Mutating an antibody Fv against an Alloprevotella DUF1934 protein

The target was a DUF1934 domain-containing protein from Alloprevotella, possibly a single domain of it. The site lay across β-strands and adjoining loops, where hydrophobic side chains sat among polar and acidic ones.

Target sequence: MQTVTIHTRLITNVGGQTEKIQNTFKGTWGIRDNRHLLSYNEADNGGPTHVLFDMARAELRRMGQVRSRMTFVERERVNSRYITPHGALPMQIHTHRYQAAMSELGGRLEVSYALFLTGSHVSDNKLLIEWEVLN

Starting Fv: VH: EVQLVESGGGVVQPGGSLRLSCAVSGFTVSSYVMHWVRQAPGKGLDWVSLIKGSEGITYYADSVKGRFTISRDSSKNSLYLQMNSLRTEDTALYYCAKAANVFDLLFQKVLGIWGQGTMVTVSS VL: DIQMTQSPSSLSASVGDRVTITCRASQSILVLVNWYQQKPGKAPKLLIYVASSLESGVPSRFSGSGSGTDFTLTISSLQPEDFATYYCQQSFGTNSTFGPGTKVDIK

Predicted structure:
């Protein structure tokens, strides 16, 4: 497990209205079962966040006040649940594009996807995660 | 236990200023999306403002933009609404409210917990 | 801002009646509508979020539906404790807005 700086950028479009959310975290990067694992804590309403990924798929897990598992597989629809303080919601992720690239100094994960809640399309999203090894 | 307690309401003349407070217990104010919502006597709910994120990003209803400022103070675990250039149409019961989920954009305006309100009256 | 309208503005109904309240947005807001109940002298209480999802502890006689511009809150069998005003709220835009409310009186 190496210490990394992790930069996240989400561009989310809800019915033609676009919002950009950027964050920087200190976290760890390692290998588990032939896959890469990024781990960090999200400060605002925080909790452990884990991104387990390879060149074909990623799984983003939030383990805080919102508990979710977002699975990204290019051109696939994956069902999951969103567990909130208000209750659980059915969720589906439809991944349009998935790219991962890395070297020994860090890497980049880019995902384009549509989010569905309760069977209805609610947003189109582009998630960028970049990380760099700290000395 | 979660509680939101508004204070600072009162009677003020048009053009005056007033600062509302919302004392928060049971959670950290800066970790959630916090809102002000108002209700004129006998009228409906009117969204006023929100503050979110570690950087304190704010949005305002058009009717109050430029006159009202939402803020928070983590050391006192409190939310504030500074109201300047008050008008008679600002007369209302002012609620603070907590959004149900900070990390989901889709839930940042789902108002799960409300205070009991503080009354602001703007009259000559 | 996105305008929200509600119909009817008020109604009277008997215990056991099916009550339907509608909410209309000035533009599509997908499914991003929430419903609140407010009893006289009390703060609003969340009933339904994301058009159709029931808040924890809310009785199953409440339901929500709709997408796009048209949304419905339904009370399948009205109870005496359902005397209140009901508000819809769009959570789609950067600025949120509420409907004008629907007052439900129990006969």
């Amino acid at each position: 497990m190496q210490t990394v700086t992790i930069h996240t950028r989400l561009i989310t479009n809800v019915g033609g209205q676009t919002e950009k959310i950027q964050n920087t975290f200190k976290g760890t990067w390692g290998i588990r079962d032939n896959r890469h694992l990024l781990s960090y804590n999200e400060a605002d309403n925080g909790g452990p966040t884990h991104v387990l990924f390879d060149m074909a798929r990623a799984e983003l897990r939030r383990m805080g006040q919102v508990r979710s598992r977002m699975t990204f597989v290019e051109r696939e629809r994956v069902n999951s649940r969103y567990i909130t303080p208000h209750g659980a919601l059915p969720m589906q992720i439809h991944t349009h594009r998935y790219q991962a690239a890395m070297s020994e100094l860090g890497g980049r994960l880019e995902v384009s996807y549509a989010l569905f809640l309760t069977g209805s399309h609610v947003s189109d999203n582009k998630l960028l995660i970049e990380w760099e090894v700290l000395n | 236990e979660v509680q939101l307690v508004e204070s600072g309401g009162g009677v003020v003349q048009p053009g005056g200023s007033l600062r509302l407070s919302c004392a928060v217990s049971g959670f950290t104010v800066s970790s959630y999306v916090m809102h002000w919502v108002r209700q004129a006597p006998g009228k409906g709910l009117d969204w006023v403002s929100l503050i979110k994120g570690s950087e304190g990003i704010t949005y305002y209803a058009d009717s109050v933009k430029g006159r009202f400022t939402i803020s928070r103070d983590s050391s006192k675990n409190s939310l504030y609404l500074q109201m300047n250039s008050l008008r008679t149409e600002d007369t209302a019961l002012y609620y603070c409210a907590k959004a149900a989920n900070v990390f989901d954009l889709l839930f940042q305006k789902v108002l799960g917990i409300w205070g009991q309100g503080t009354m602001v009256t703007v009259s000559s | 801002d996105i305008q929200m309208t509600q119909s009817p503005s008020s109604l009277s109904a008997s215990v056991g009646d099916r009550v339907t309240i509608t909410c209309r947005a000035s533009q599509s807001i997908l499914v991003l509508v929430n419903w609140y109940q407010q009893k006289p002298g009390k703060a609003p209480k969340l009933l339904i979020y994301v058009a159709s999802s029931l808040e924890s502890g809310v009785p199953s006689r409440f339901s929500g539906s709709g997408s796009g511009t048209d949304f419905t809150l339904t009370i399948s069998s009205l109870q005496p404790e359902d005397f209140a005003t009901y508000y819809c709220q769009q959570s789609f835009g950067t600025n949120s807005t509420f409907g004008p409310g629907t007052k439900v009186d129990i006969k």

Nothing was measured in the lab; the structures and the effect of every mutation were computed predictions. Binder residues are labelled VH or VL and numbered sequentially along each chain, rather than by an antibody scheme.

In the starting model, VH Leu105, Leu106 and Phe107 of CDR-H3 covered a largely hydrophobic patch including target Ile21, Tyr82, Leu89, Leu117 and Val122. VH Asp104 hydrogen-bonded to target Tyr82, and VH Lys52 formed a salt bridge with target Glu19. Each mutant was made from, and compared with, the best design up to that point, called the parent sequence.

Mutant 1 combined VL Leu32→Met, Ser52→Asn and Phe92→Tyr, and came out behind in the prediction. In the parent sequence, VL Phe92 in CDR-L3 lay against target Val14, Gly15 and Gln17, while VL Leu32 only grazed the target and VL Ser52 had no stable partner. A hydroxyl added to the ring may have suited that spot poorly, but the mutant could not be placed reliably and no mutation could be singled out.

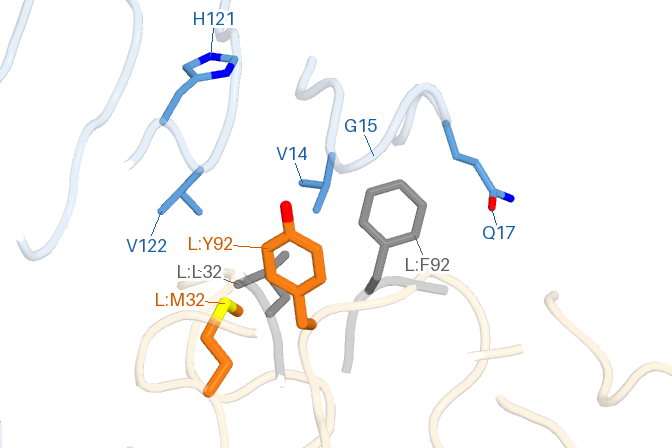
VL Phe92→Tyr and Leu32→Met near target Val14, Gly15 and Gln17, with old side chains in gray, new ones in orange and target residues in blue. Here and below, any dashes link polar atoms that lie close in one sampled model; the text goes by what most predictions agree on, which may be fewer bonds.

Mutant 2, VH Tyr32→Val with VL Ser53→Lys, was expected to hurt. VH Tyr32 in CDR-H1 had rested on target Asn45 and Gln65 and hydrogen-bonded to the latter, whereas VL Ser53 in CDR-L2 only brushed target Leu89 and Thr118. Valine lacks tyrosine's reach and hydroxyl, and lysine would bring charge near a leucine. Either could have mattered, but the model gave no dependable pose to inspect.

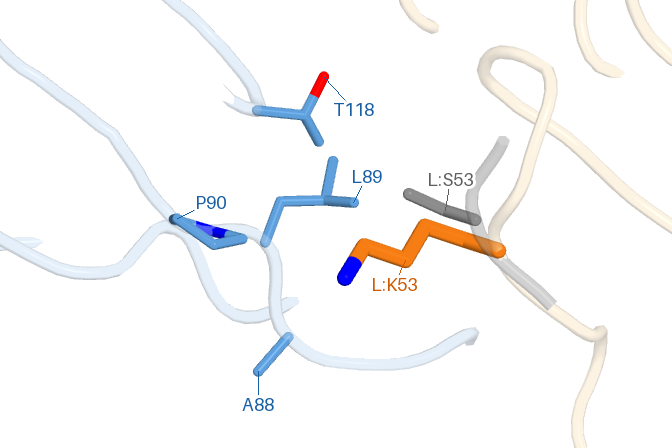
VL Ser53→Lys beside target Ala88, Leu89, Pro90 and Thr118.

Mutant 3 carried VH Leu106→Ile alone and came out ahead in the prediction. This CDR-H3 residue sat against target Leu117 and Val122 both before and after. Elsewhere, the backbones of VH Ser31 and Asn101 gained hydrogen bonds to target Gln65, while VH Tyr32 lost its own and VH Leu105 left target Ile21. Isoleucine branches closer to the backbone, so it may have adjusted the loop while preserving the hydrophobic fit. The mutation was carried forward.

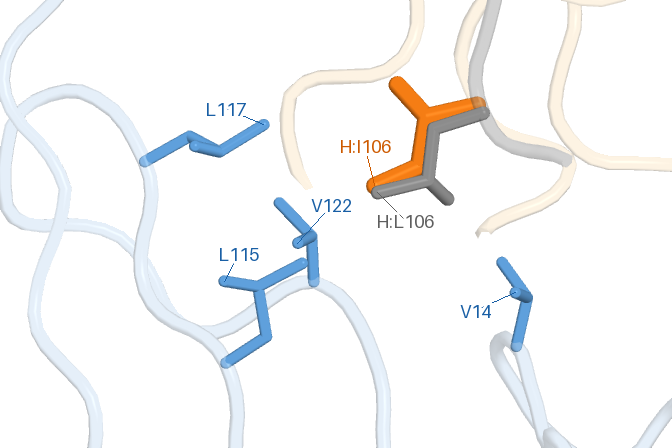
VH Leu106→Ile among target Val14, Leu115, Leu117 and Val122.

With VH Ser31→Thr, VH Tyr32→Trp and VL Val50→Asp, mutant 4 fell far behind. In CDR-H1, VH Ser31 had hydrogen-bonded to target Asp44 and Gln65, and VH Tyr32 had leaned on that glutamine. Larger residues may have crowded this polar edge, or the aspartate may have been unwelcome where VL Val50 had skimmed target Thr118. The pose was too uncertain to tell.

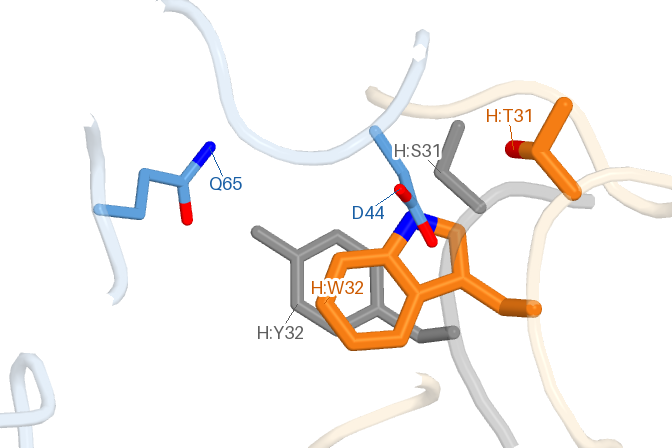
VH Ser31→Thr and Tyr32→Trp with target Asp44 and Gln65.

VH Asn101→Phe, the only mutation in mutant 5, was expected to hurt. The CDR-H3 asparagine had hydrogen-bonded to target Asn45 and, through its backbone, to Gln65. Phenylalanine lost those bonds and made only glancing contact with target Glu42, Arg62, Val66 and Tyr82. Target Gln65 also traded its bond with VH Ser31 for one with VH Tyr32. In this setting, the ring apparently gave up polar contacts without finding a snug seat.

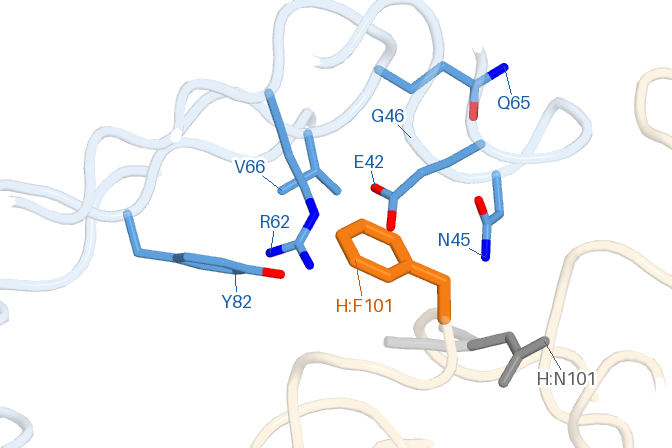
VH Asn101→Phe amid target Glu42, Asn45, Arg62, Gln65, Val66 and Tyr82.

Mutant 6 paired VL Ser53→Phe with VL Leu54→Ile and came out behind. Both original CDR-L2 residues were peripheral, the serine near target Leu89 and Thr118 and the leucine near target His86. No trustworthy pose emerged, and such faint contacts did not explain the loss.

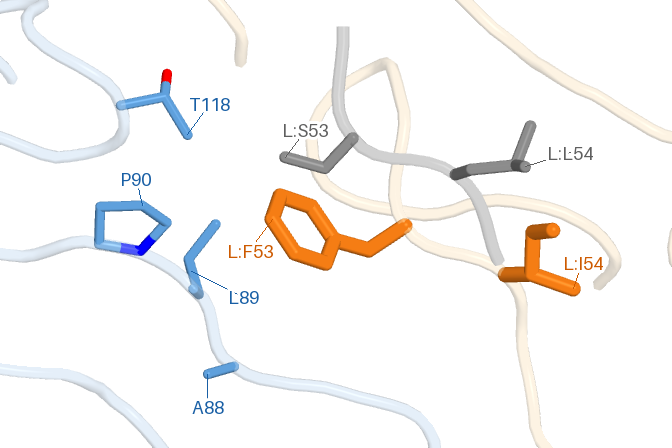
VL Ser53→Phe and Leu54→Ile with target Ala88, Leu89, Pro90 and Thr118.

Mutant 7, VH Asp104→Thr, was expected to hurt greatly. The CDR-H3 aspartate had both pressed against and hydrogen-bonded to target Tyr82. A carboxylate is a good acceptor for a tyrosine hydroxyl, and the shorter, neutral threonine probably could not reproduce that geometry, although the mutant's placement was left unresolved.

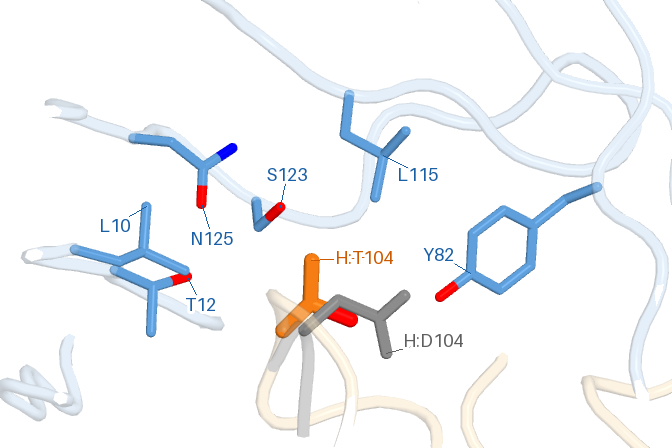
VH Asp104→Thr near target Leu10, Thr12, Tyr82 and Leu115.

Mutant 8 brought together VH Ile106→Leu, VH Gly112→His and VL Leu32→Tyr, and the prediction put it far behind. The first mutation undid the earlier gain beside target Leu117 and Val122. The others placed rings where contact had been light, at VH Gly112 by target His86 and VL Leu32 by target Val14 and Val122. Crowding may have added to the cost of the reversion, but no credible pose was available to confirm it.

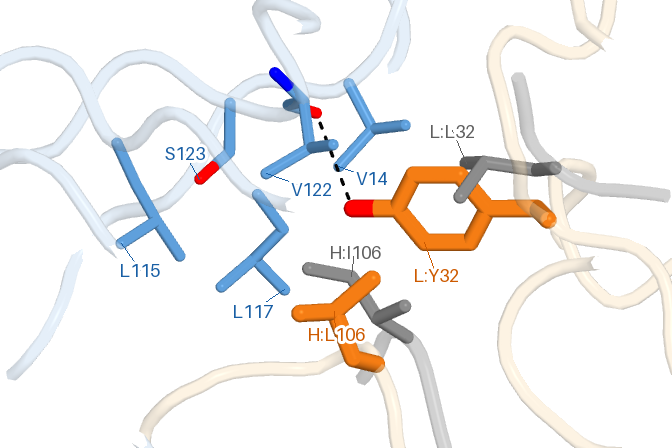
VH Ile106→Leu and VL Leu32→Tyr with target Val14, Leu115, Leu117 and Val122.

VH Asp104→Gly and Gly112→Ser left mutant 9 behind the parent sequence. The new serine touched and hydrogen-bonded to target His86, but the glycine kept none of the aspartate's hold on target Tyr82. The backbone bonds from VH Ser31 and Asn101 to target Gln65 also disappeared, though VH Tyr32 regained its bond there. Together with mutant 7, this suggested that the aspartate was hard to replace.

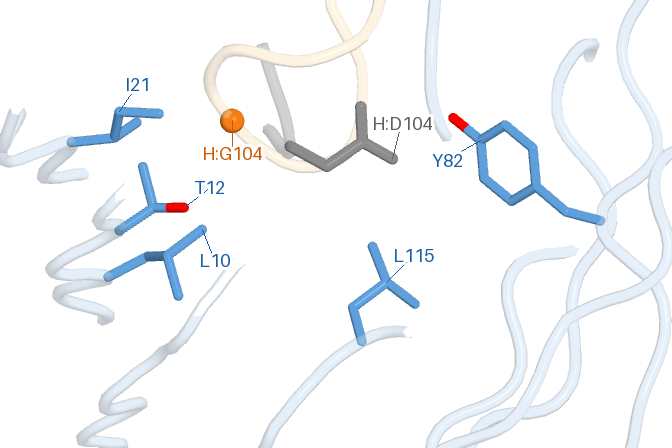
VH Asp104→Gly near target Leu10, Thr12, Ile21, Tyr82 and Leu115.

Mutant 10 introduced VL Gly93→Arg and Thr94→Tyr in CDR-L3 and was expected to help. The glycine had scarcely reached target Gln17; arginine lay along it and hydrogen-bonded both to it and to the backbone of target Val14 and Gly15. Tyrosine gave up threonine's bonds to target Gln17 and settled against Glu19, while VL Tyr49 lost its bond to the target His86 backbone. A long hydrogen-bond donor plausibly suited the exposed backbone here, though neither mutation was tested alone. Both entered the parent sequence.

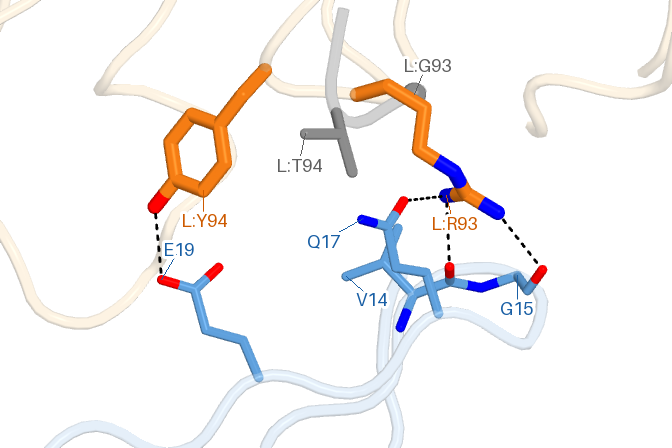
VL Gly93→Arg and Thr94→Tyr beside target Val14, Gly15, Gln17 and Glu19.

Mutant 11 combined VH Asn101→Phe, VH Phe103→Gly and VL Leu30→Lys, and came out far ahead in the prediction. VH Phe103 had lain against target Ile21, Glu42 and Arg62, whereas glycine only grazed the arginine. VH Phe101 now sat on target Gln65 and Val66, in place of asparagine's backbone bond to Gln65. In CDR-L1, VL Lys30 kept leucine's contact with target Val122 and added a hydrogen bond to the target His121 backbone. The pose shifted, with VH Thr28 bonding to target Asp44 and VH Lys52 meeting target Ile21, while VH Ser31 and Tyr32 let go of target Gln65.

Since VH Asn101→Phe had hurt alone in an earlier parent sequence, its effect may have depended on context. Removing the nearby ring could have made room for it, or the other mutations could simply have outweighed its cost. All three were carried forward.

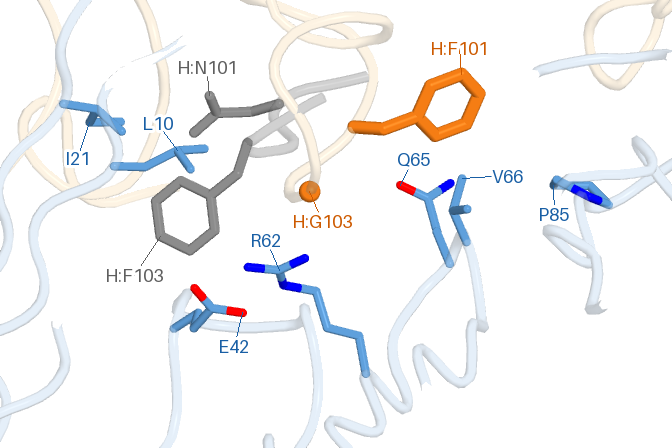
VH Phe103→Gly and Asn101→Phe with target Ile21, Glu42, Arg62, Gln65 and Val66.

VH Tyr59→Ser put mutant 12 far behind. The CDR-H2 tyrosine had rested on target Glu19 and hydrogen-bonded to the backbone of target Lys20; serine made no lasting contact. VH Ser54 also lost its backbone pairing with target Gln22 and its packing against Asn23. A hydroxyl alone seemed insufficient without the ring to carry it to the strand.

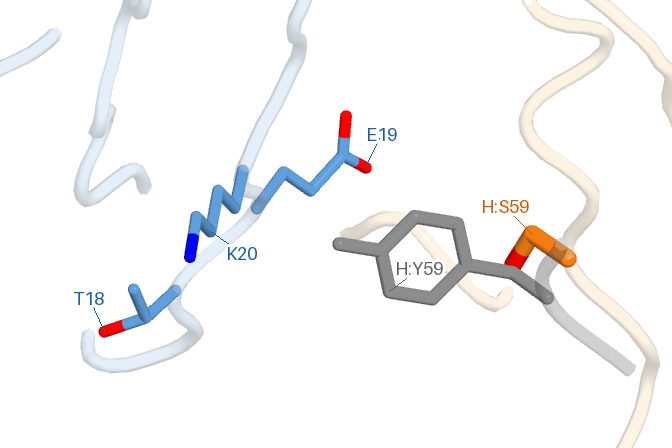
VH Tyr59→Ser alongside target Thr18, Glu19 and Lys20.

Mutant 13, VH Glu55→Gly, was expected to hurt badly. The CDR-H2 glutamate had lain against target Gln22 and paired with it backbone to backbone. Glycine did neither, and the contacts of VH Thr28 with target Asp44 and VH Lys52 with target Ile21 were lost too. Glycine can form the same backbone bond in principle, so the side chain probably helped by packing and by keeping the loop less flexible.

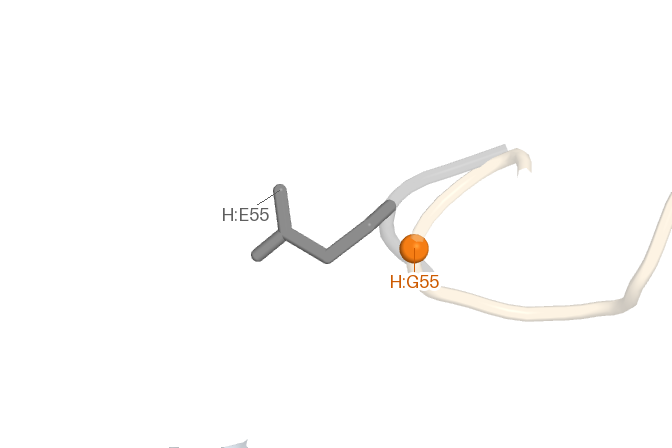
VH Glu55→Gly, with the old binder laid onto the new pose.

Mutant 14 carried VL Tyr49→Phe, Arg93→Ser and Tyr94→Ile, and came out behind by a wide margin. Without its hydroxyl, framework residue VL 49 lost its hydrogen bond to target Thr84 and lay on His86 and Leu89 instead. Serine lost arginine's bond to the target Gly15 backbone and hardly reached Gln17. Isoleucine held on to target Gln17 but not Glu19. VH Thr28 also parted from target Asp44. The losses may have added up, but their shares could not be separated.

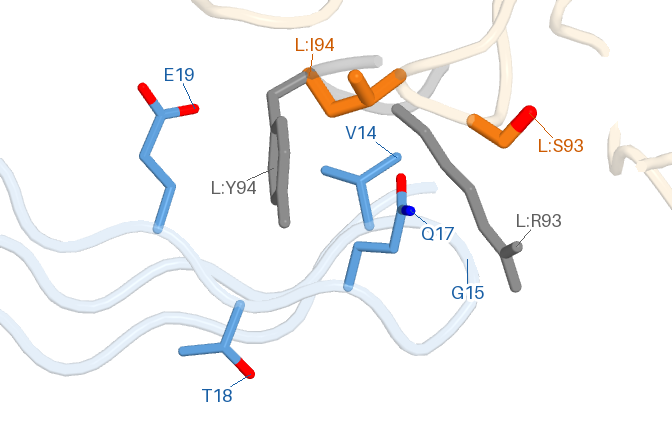
VL Tyr94→Ile and Arg93→Ser near target Val14, Gly15, Gln17 and Glu19.

Mutant 15 joined VH Glu55→Gly to VL Phe92→Thr and landed far behind in the prediction. Glycine again lost target Gln22, while threonine kept the ring's contact with target Val14 but not Gly15. The pose shifted, and new contacts, including one between VH Val102 and target Asn45, did not compensate. Because the VH mutation had been very costly alone, the effect of threonine remained unclear.

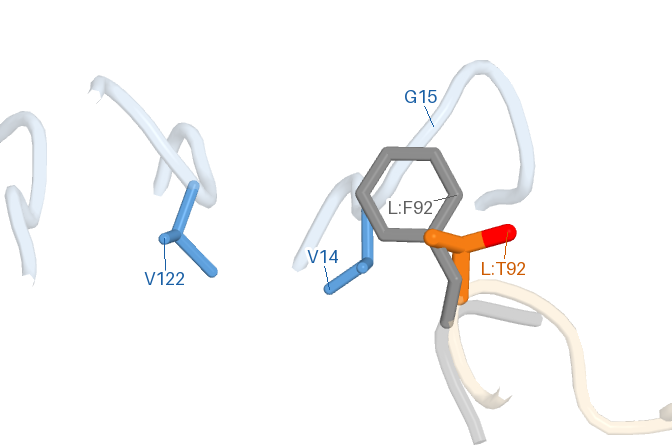
VL Phe92→Thr with target Val14, Gly15 and Val122.

The best design overall was mutant 11, which came out far ahead of the start and had a confidently predicted interface. It carried VH Asn101→Phe, Phe103→Gly and Leu106→Ile, with VL Leu30→Lys, Gly93→Arg and Thr94→Tyr.

Final Fv: VH: EVQLVESGGGVVQPGGSLRLSCAVSGFTVSSYVMHWVRQAPGKGLDWVSLIKGSEGITYYADSVKGRFTISRDSSKNSLYLQMNSLRTEDTALYYCAKAAFVGDLIFQKVLGIWGQGTMVTVSS VL: DIQMTQSPSSLSASVGDRVTITCRASQSIKVLVNWYQQKPGKAPKLLIYVASSLESGVPSRFSGSGSGTDFTLTISSLQPEDFATYYCQQSFRYNSTFGPGTKVDIK

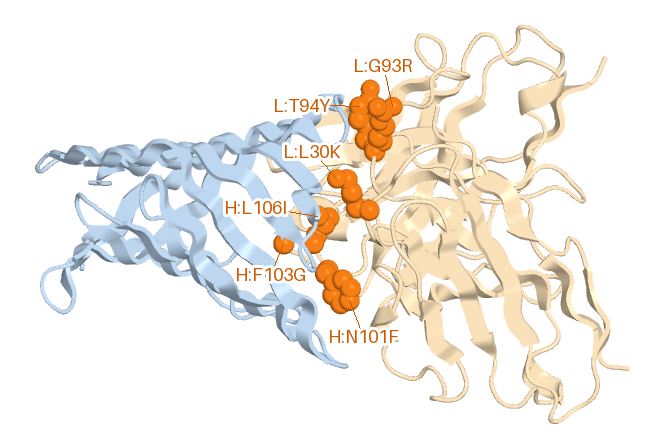
The whole final complex, with the target in pale blue, the binder in pale orange and side chains that differ from the start as orange spheres.

Against this target, the predictions favored a hydrophobic CDR-H3 centre, with VH Leu105, Ile106 and Phe107 covering target Leu10, Val66, Tyr82, Leu89 and Leu117. Isoleucine was preferred to leucine at VH 106, and aspartate at VH 104 supplied the hydrogen bond to target Tyr82. Phenylalanine at VH 101 was favored only in the company of glycine at VH 103 and lysine at VL 30.

Around that centre, the predictions favored residues that reached exposed target backbone. VH Tyr59 and Glu55 along target Glu19 to Gln22 had the clearest support, each from a single mutation. The long donors VL Arg93 and Lys30 and the aromatics VL Tyr49, Phe92 and Tyr94 were supported only in combinations, and the final salt bridges from VH Lys52 and Lys109 to target Glu19 went untested. The changes to avoid, by these predictions, were trimming the CDR-H2 side chains at the strand, replacing VH Asp104 and, less certainly, adding bulk at marginal contacts such as VL Ser53.